User: The target is an antibiotic biosynthesis monooxygenase from Alphaproteobacteria, possibly one domain of it: MIDRALFVRIEAKEGKEDEVEEFLRKALADVNEEEGTINWYAVKFGSRDFAIFDTFGSEKDRLAHLAGKVGRALIAHTPTLLHGIPKIEHAEVLASK

The starting binder is a nanobody: QVQLQESGGGLVQAGGSLRLSCAASGRTDNILIMGWYRQAPGKERELVATITIGLKANYADSVRGRFTIARDNAKNTVYLQMNSLNPEDTAVYYCNAIRLDPAERRSYIYWGQGTQVTVSS

Predicted starting complex, target first:
């Protein structure tokens, strides 16, 4: 059932760290409305380094998430909140527990 | 490696219509999502509309029913038909594309330079 994933690395602009963290925390409500998004993890590595790992049952559901509310909001915030652009990796899930 | 060129912006009276176009060139295989965002002076860039390679469209609530996004996959071009324009639609409109590189399994995000839309009352 779990078959596809996205791994997204983002870096906040200096001074925007709390805004990126708040964006990620608030995004959960929108993600919970996405039936095709099975697992969704937003994580913080350091002061400005964040990642999202999420899983899907199909390429179609993955595309729907990428084009969904959270993806669109992340794209819109890129110029003001992020250093550079998000690094978006498409993956196949080999195993899950 | 994708270049996006917007056209069709300009000055229009309230209640009028305008059609934006954005052509992608360069490496245009696997452009998964194209869309339009806008930014008014002193405001953050915001979504207007997106459309997937499968032609599923999504709209911001503020433009639903007035704007229509369309996509020609053969020409790698996205269009935004804007009807019933009001002064609050005044902004720079930016084309956006998300392209998957299948060899790298990595998506890249591209922006156009923007086109000005001004709606006078």
């Amino acid at each position: 059932m779990i078959d596809r994933a996205l791994f997204v690395r983002i870096e906040a602009k200096e001074g925007k760290e709390d805004e990126v963290e708040e964006f990620l925390r608030k995004a959960l409500a929108d993600v919970n409305e996405e039936e095709g998004t099975i697992n969704w993890y937003a994580v913080k590595f350091g002061s400005r380094d964040f990642a999202i790992f999420d899983t899907f049952g199909s390429e179609k559901d993955r595309l729907a998430h990428l084009a969904g509310k959270v993806g669109r909001a992340l794209i819109a915030h890129t110029p003001t909140l992020l250093h550079g652009i998000p690094k978006i990796e498409h993956a196949e899930v080999l195993a899950s527990k | 490696q994708v270049q996006l060129q917007e056209s069709g912006g300009g000055l229009v009276q309230a209640g009028g219509s305008l059609r934006l176009s954005c052509a992608a060139s360069g490496r245009t295989d696997n452009i998964l999502i194209m869309g339009w965002y806008r930014q008014a002076p002193g405001k953050e860039r915001e979504l207007v509309a997106t459309i997937t390679i499968g032609l599923k469209a999504n709209y911001a609530d503020s433009v639903r029913g007035r704007f229509t996004i369309a996509r020609d996959n053969a020409k790698n071009t996205v269009y935004l038909q804007m009807n019933s324009l009001n002064p609050e639609d005044t902004a720079v409109y930016y084309c956006n594309a998300i392209r998957l590189d299948p060899a790298e399994r990595r998506s890249y995000i591209y922006w156009g330079q923007g086109t000005q839309v001004t709606v006078s009352s």

Where is the site?

Expert: It spans target helix residues between L63 and P79, loop residues I85 and P86, and strand residues I88 to H90. All structures and outcomes here are computed, not measured. Numbering is sequential along each chain, including the nanobody. Each round mutates the template, meaning the best binder so far.

User: What do N58Y and S107W do? Binder N58 in CDR2 grazes target A67 and R72. S107 in CDR3 pairs backbones with target I88, rests against it and hydrogen-bonds to H90.

Expert: The calculation strongly disfavors them. No reliable complex emerges, so contacts cannot explain why.

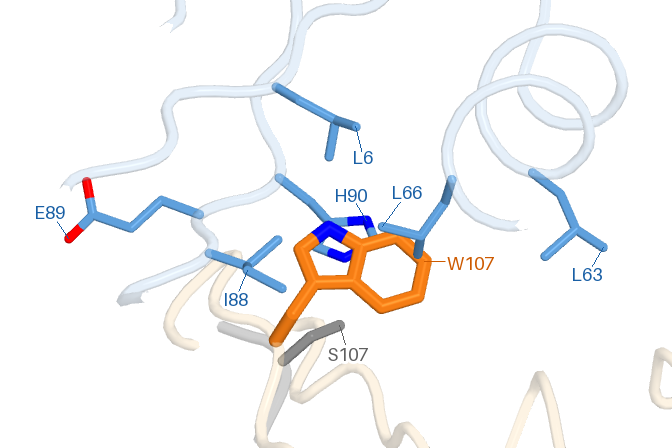
S107W overlaid on the template near target I88 and H90, with old side chains gray, new ones orange and target residues blue. These views use one predicted model apiece and draw its polar contacts as dashes; the text counts only contacts that most of the models share.

User: And I33M with N96R? I33 in CDR1 sits against target L63, L66 and A67, while N96 in CDR3 skims I75.

Expert: This pair is heavily disfavored too, with no dependable placement. The longer side chains may fit poorly against the helices.

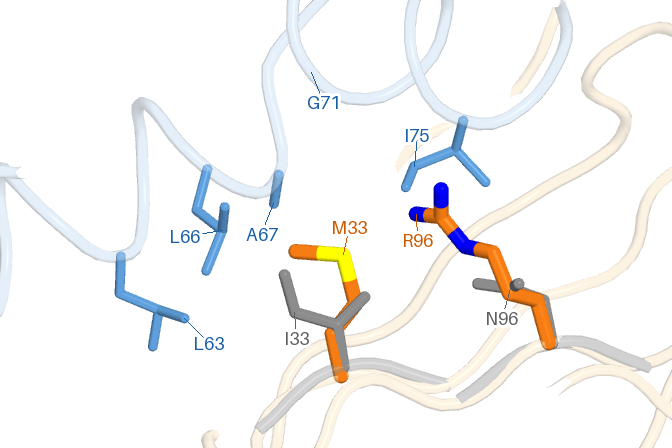
I33M and N96R overlaid on the template near target L63, L66, A67 and I75.

User: What about R105Y and S107T? R105 in CDR3 pairs backbones with target H90, beside S107's bonds to that strand.

Expert: They are strongly disfavored, and the binding mode is uncertain. Both affect the strand pairing, which may be sensitive.

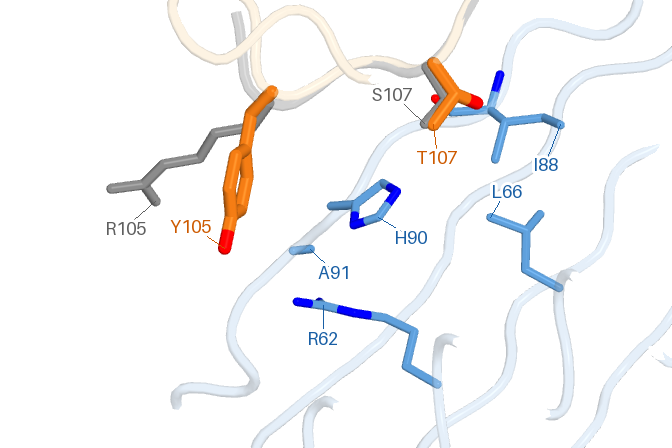
R105Y and S107T near target I88 and H90.

User: Next are N58H and L100Y. N58 lies loosely by target R72, and L100 in CDR3 leans on H90.

Expert: The calculation favors this pair, which becomes the template. Binder H58 lies against target R72 and hydrogen-bonds to it, while Y100 keeps the H90 contact. Binder I109 loses target I75. The new bond plausibly helps, but neither mutation is tested alone.

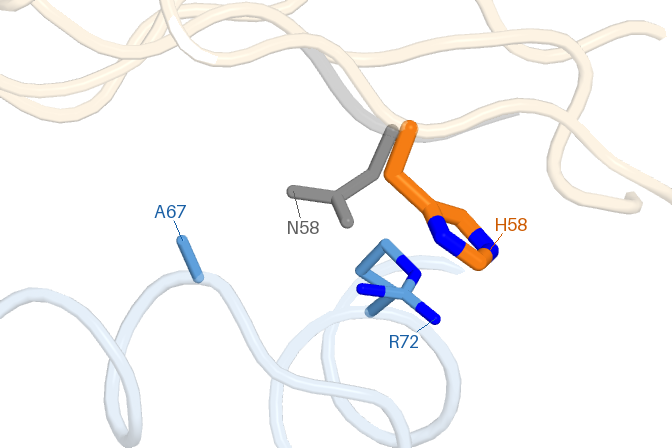
N58H beside target A67 and R72.

User: How do I33L and H58N fare? I33 covers target L63, L66 and A67, and H58 holds R72.

Expert: They are disfavored. L33 retains only A67, and N58 gives up the R72 bond. Leucine is as hydrophobic as isoleucine, so shape probably matters at 33.

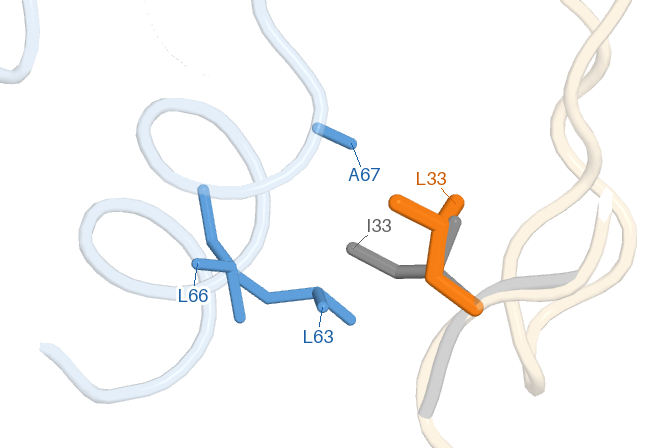
I33L beside target L63, L66 and A67.

User: And Y100F with S107Y? Both original residues touch target H90, and S107 also holds I88.

Expert: The calculation strongly disfavors them, and the binder shifts. F100 moves onto target L63, L66 and A67. Y107 contacts L66, I75 and I88, bonding to L66's backbone instead of the strand. Losing that pairing likely outweighs the added packing.

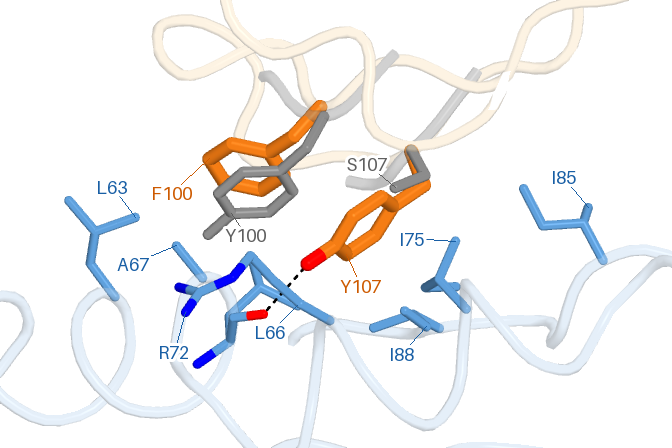
S107Y and Y100F near target L63, L66 and I88, with the old binder overlaid on the new position.

User: What of T50F and Y100S? T50 in CDR2 rests on target R72, and Y100 on H90.

Expert: These are heavily disfavored. F50 touches target A67 and R72, but binder H58 loses its R72 bond, perhaps through crowding. Little S100 hardly reaches H90.

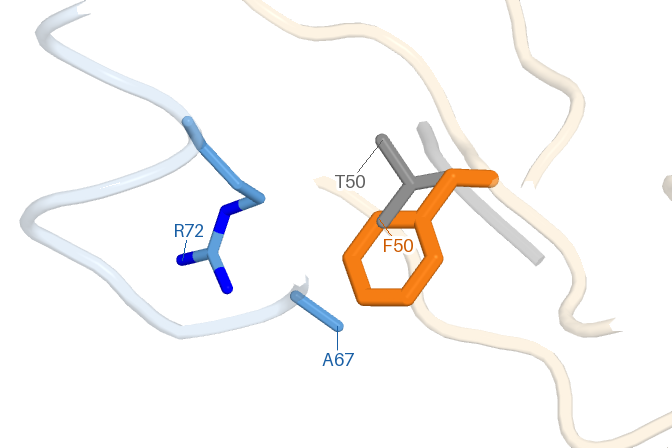
T50F beside target A67 and R72.

User: Now I33R and R105T? I33 covers target L63, L66 and A67, and R105 pairs with H90.

Expert: The result is strongly disfavored. T105 preserves the backbone pairing. R33 keeps A67 and bonds to L66's backbone but stops packing against both leucines, suggesting that charge suits this greasy patch poorly.

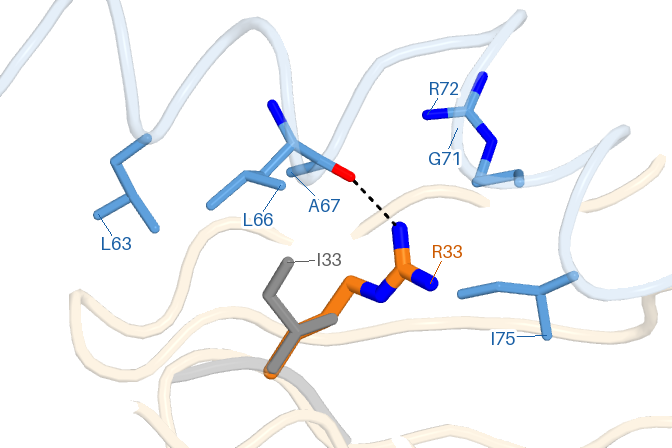
I33R near target L63, L66 and A67.

User: And H58Y with I109W? H58 bonds to target R72, and I109 in CDR3 touches P86 and I88.

Expert: The calculation disfavors them. W109 extends its contacts to target L74, I75, T78 and I85, but Y58 trades R72 for A67, and binder R45 leaves P79. The extra packing apparently fails to offset those losses.

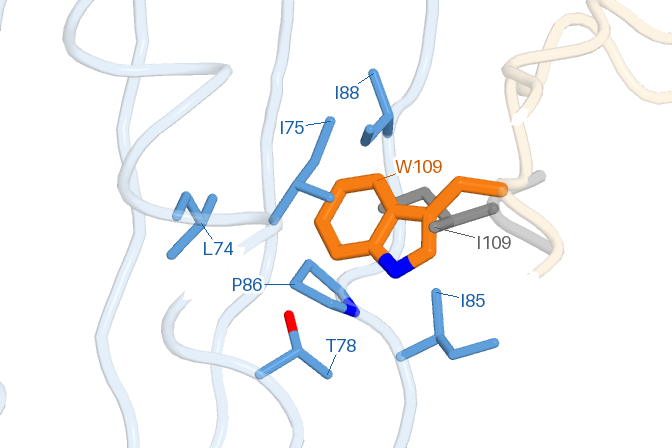
I109W among target L74, I75, T78, I85, P86 and I88.

User: What about L32D and Y100W? L32 in CDR1 brushes target L63, L66 and H90, and Y100 rests on H90.

Expert: This pair is disfavored. D32 meets target L63, and W100 keeps H90. The contacts show no clear loss, though placing a carboxylate against leucine may be costly.

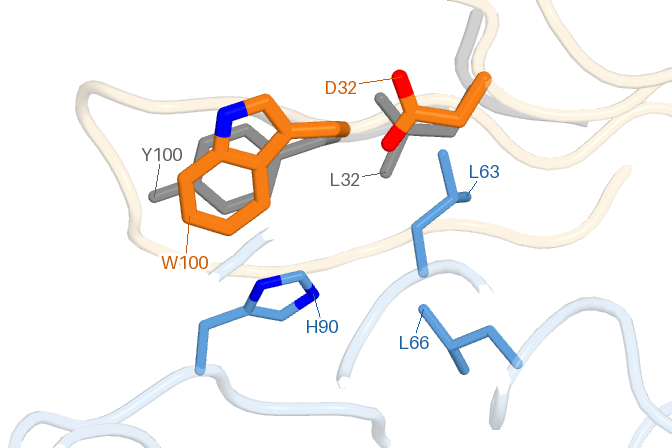
L32D and Y100W near target L63, L66 and H90.

User: How about I33T and S107N? I33 sits on target L63, L66 and A67, and S107 on the strand at I88 and H90.

Expert: They are strongly disfavored, with no trustworthy complex. Weakening both the helix and strand contacts could explain it.

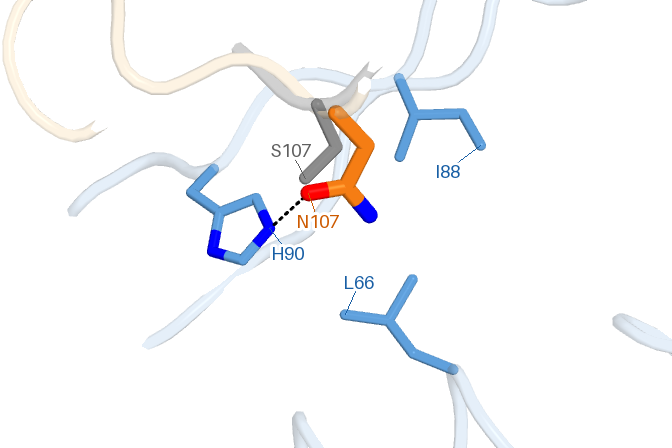
S107N near target L66, I88 and H90.

User: And Y100R with S107G, where Y100 leans on target H90 and S107 bonds to I88 and H90?

Expert: The calculation heavily disfavors them. R100 keeps H90 but approaches the like-charged target R62. G107 retains the backbone pairing yet loses the I88 packing and H90 bond, so the serine side chain probably contributes.

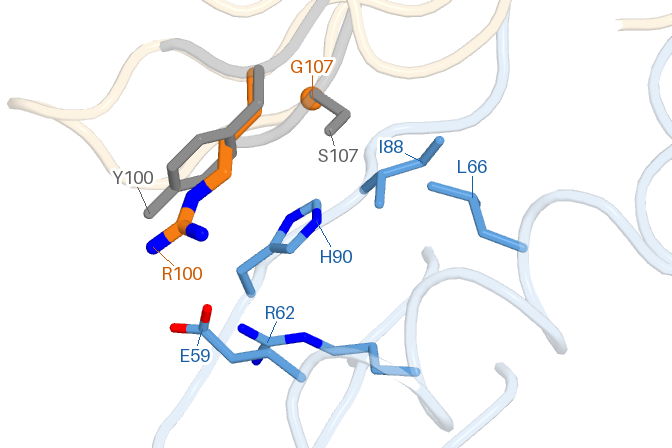
S107G and Y100R near target R62, I88 and H90.

User: What do I33V and T52V do? I33 covers target L63, L66 and A67, and T52 in CDR2 now only skims L63 and A67.

Expert: They are disfavored. V52 settles against L63, but V33 scarcely reaches the patch, probably because it is a carbon shorter.

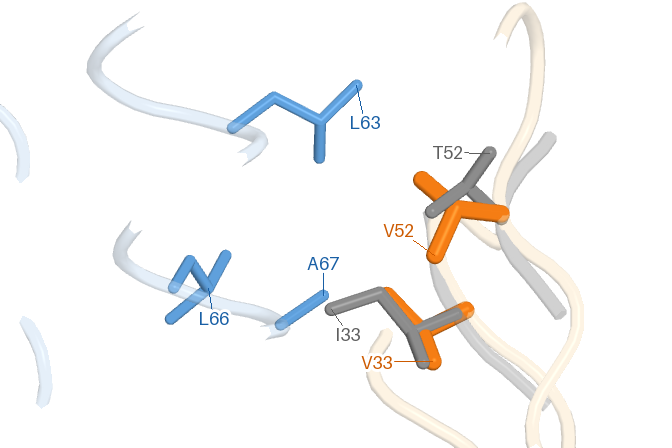
I33V and T52V beside target L63, L66 and A67.

User: And T50V with S107N? T50 touches target R72, and S107 holds I88 and H90.

Expert: The calculation disfavors the pair. V50 still touches R72, and N107 keeps the strand bonds while adding another to I88's backbone. However, binder H58 loses its R72 bond and I109 leaves I88. Asparagine can evidently fit here, hinting that I33T contributed to the earlier, larger drop.

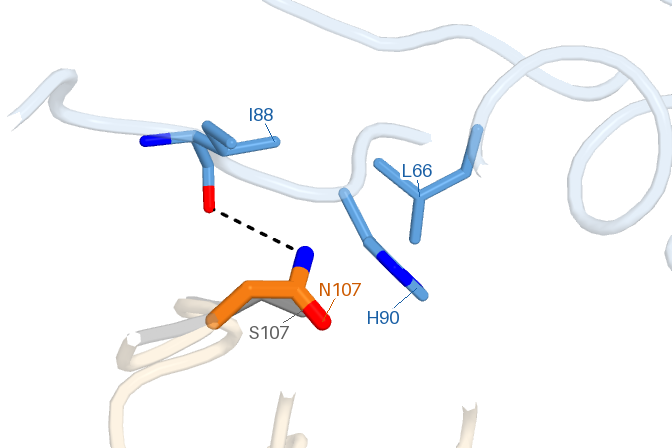
S107N beside target L66, I88 and H90.

User: What about T50K and S107D, again replacing contacts with target R72 and with I88 and H90?

Expert: These are strongly disfavored. D107 maintains the strand bonds. K50 lies against target A67 and R72, and binder H58 loses R72 altogether. Lysine may displace the histidine while putting positive charge beside arginine.

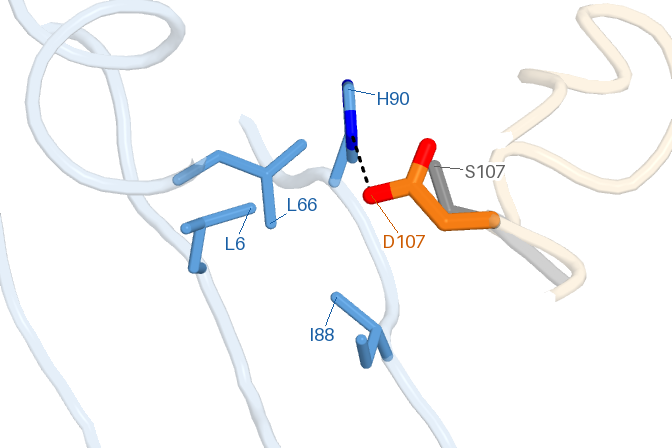
S107D near target L66, I88 and H90.

User: Next are I98L and Y108F, both in CDR3. I98 touches target I75, and Y108 has no lasting target contact.

Expert: This pair is favored by the calculation and becomes the template. L98 only grazes target L66 and I88, and F108 grazes I85. Framework W111 gains target P79, while binder E44 loses its bond to H77. These contacts explain little, though the loop may sit better.

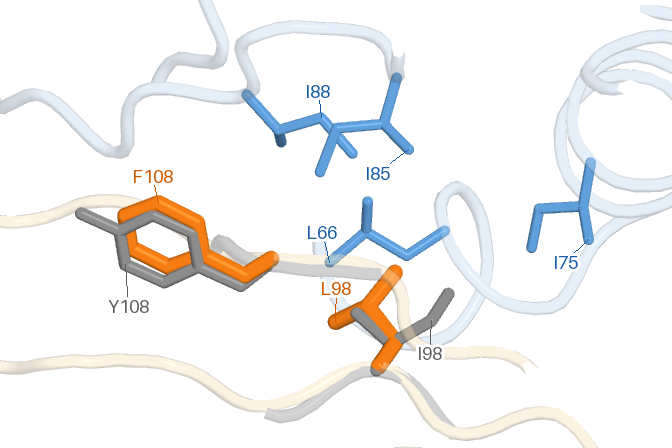
I98L and Y108F near target L66, I75, I85 and I88.

User: And S107W with F108Y? S107 bonds to target I88 and H90, and F108 brushes I85.

Expert: The calculation strongly disfavors them. W107 keeps the strand bonds and reaches target L63 and L66, but binder I109 loses I88, and Y108 makes no persistent contact. The bulky ring may crowd the loop.

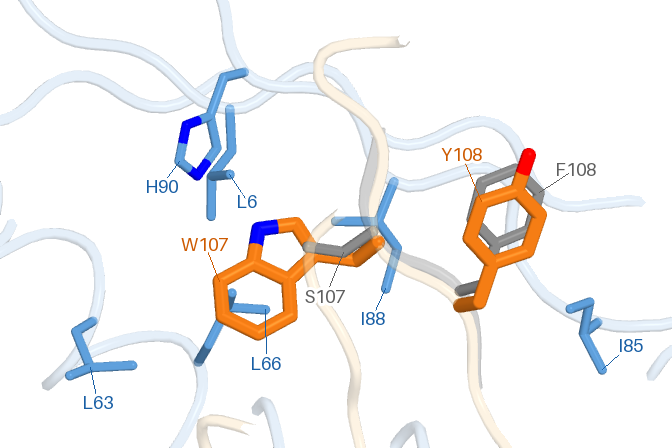
S107W and F108Y near target L63, L66, I85, I88 and H90.

User: What of I33V and Y100R? I33 covers target L63, L66 and A67, and Y100 rests on H90.

Expert: They are heavily disfavored. V33 retains only A67. R100 keeps H90 and forms a salt bridge with target E59, but also nears R62. Repulsion and lost packing probably outweigh the bridge.

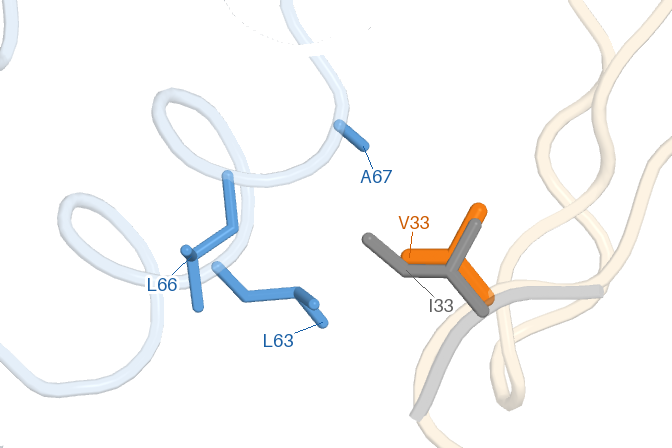
I33V beside target L63, L66 and A67.

User: Which design comes out best, and what does this target want?

Expert: The best carries N58H, I98L, L100Y and Y108F. The calculation strongly favors it over the start and models its interface confidently: QVQLQESGGGLVQAGGSLRLSCAASGRTDNILIMGWYRQAPGKERELVATITIGLKAHYADSVRGRFTIARDNAKNTVYLQMNSLNPEDTAVYYCNALRYDPAERRSFIYWGQGTQVTVSS

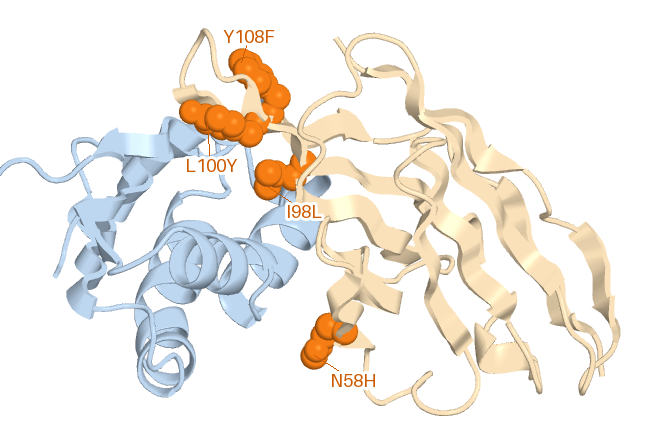
The final complex, with the target pale blue, the binder pale orange and mutated side chains as orange spheres.

Expert: Because mutations come in pairs, single-position preferences are inferences. Along the target strand, the predictions favor backbone pairing from binder 105 and 107 to H90 and I88, with a small hydrogen-bonding serine at 107, tyrosine at 100 against H90, and I109 against P86 and I88.

On the helices, they favor isoleucine at binder 33 over target L63, L66 and A67, and histidine at 58 bonding to R72, supported by compact T50 and L47. Binder framework residues Y37, R45 and W111 cover target I75, A76 and P79. Hydrophobic L98 and F108 are favored together despite little direct contact.

The predictions argue against shortening, reshaping or charging position 33, adding bulk at 50 or 107, and placing positive charge near target R62 or R72. Extra contacts tend not to pay when they disturb existing ones.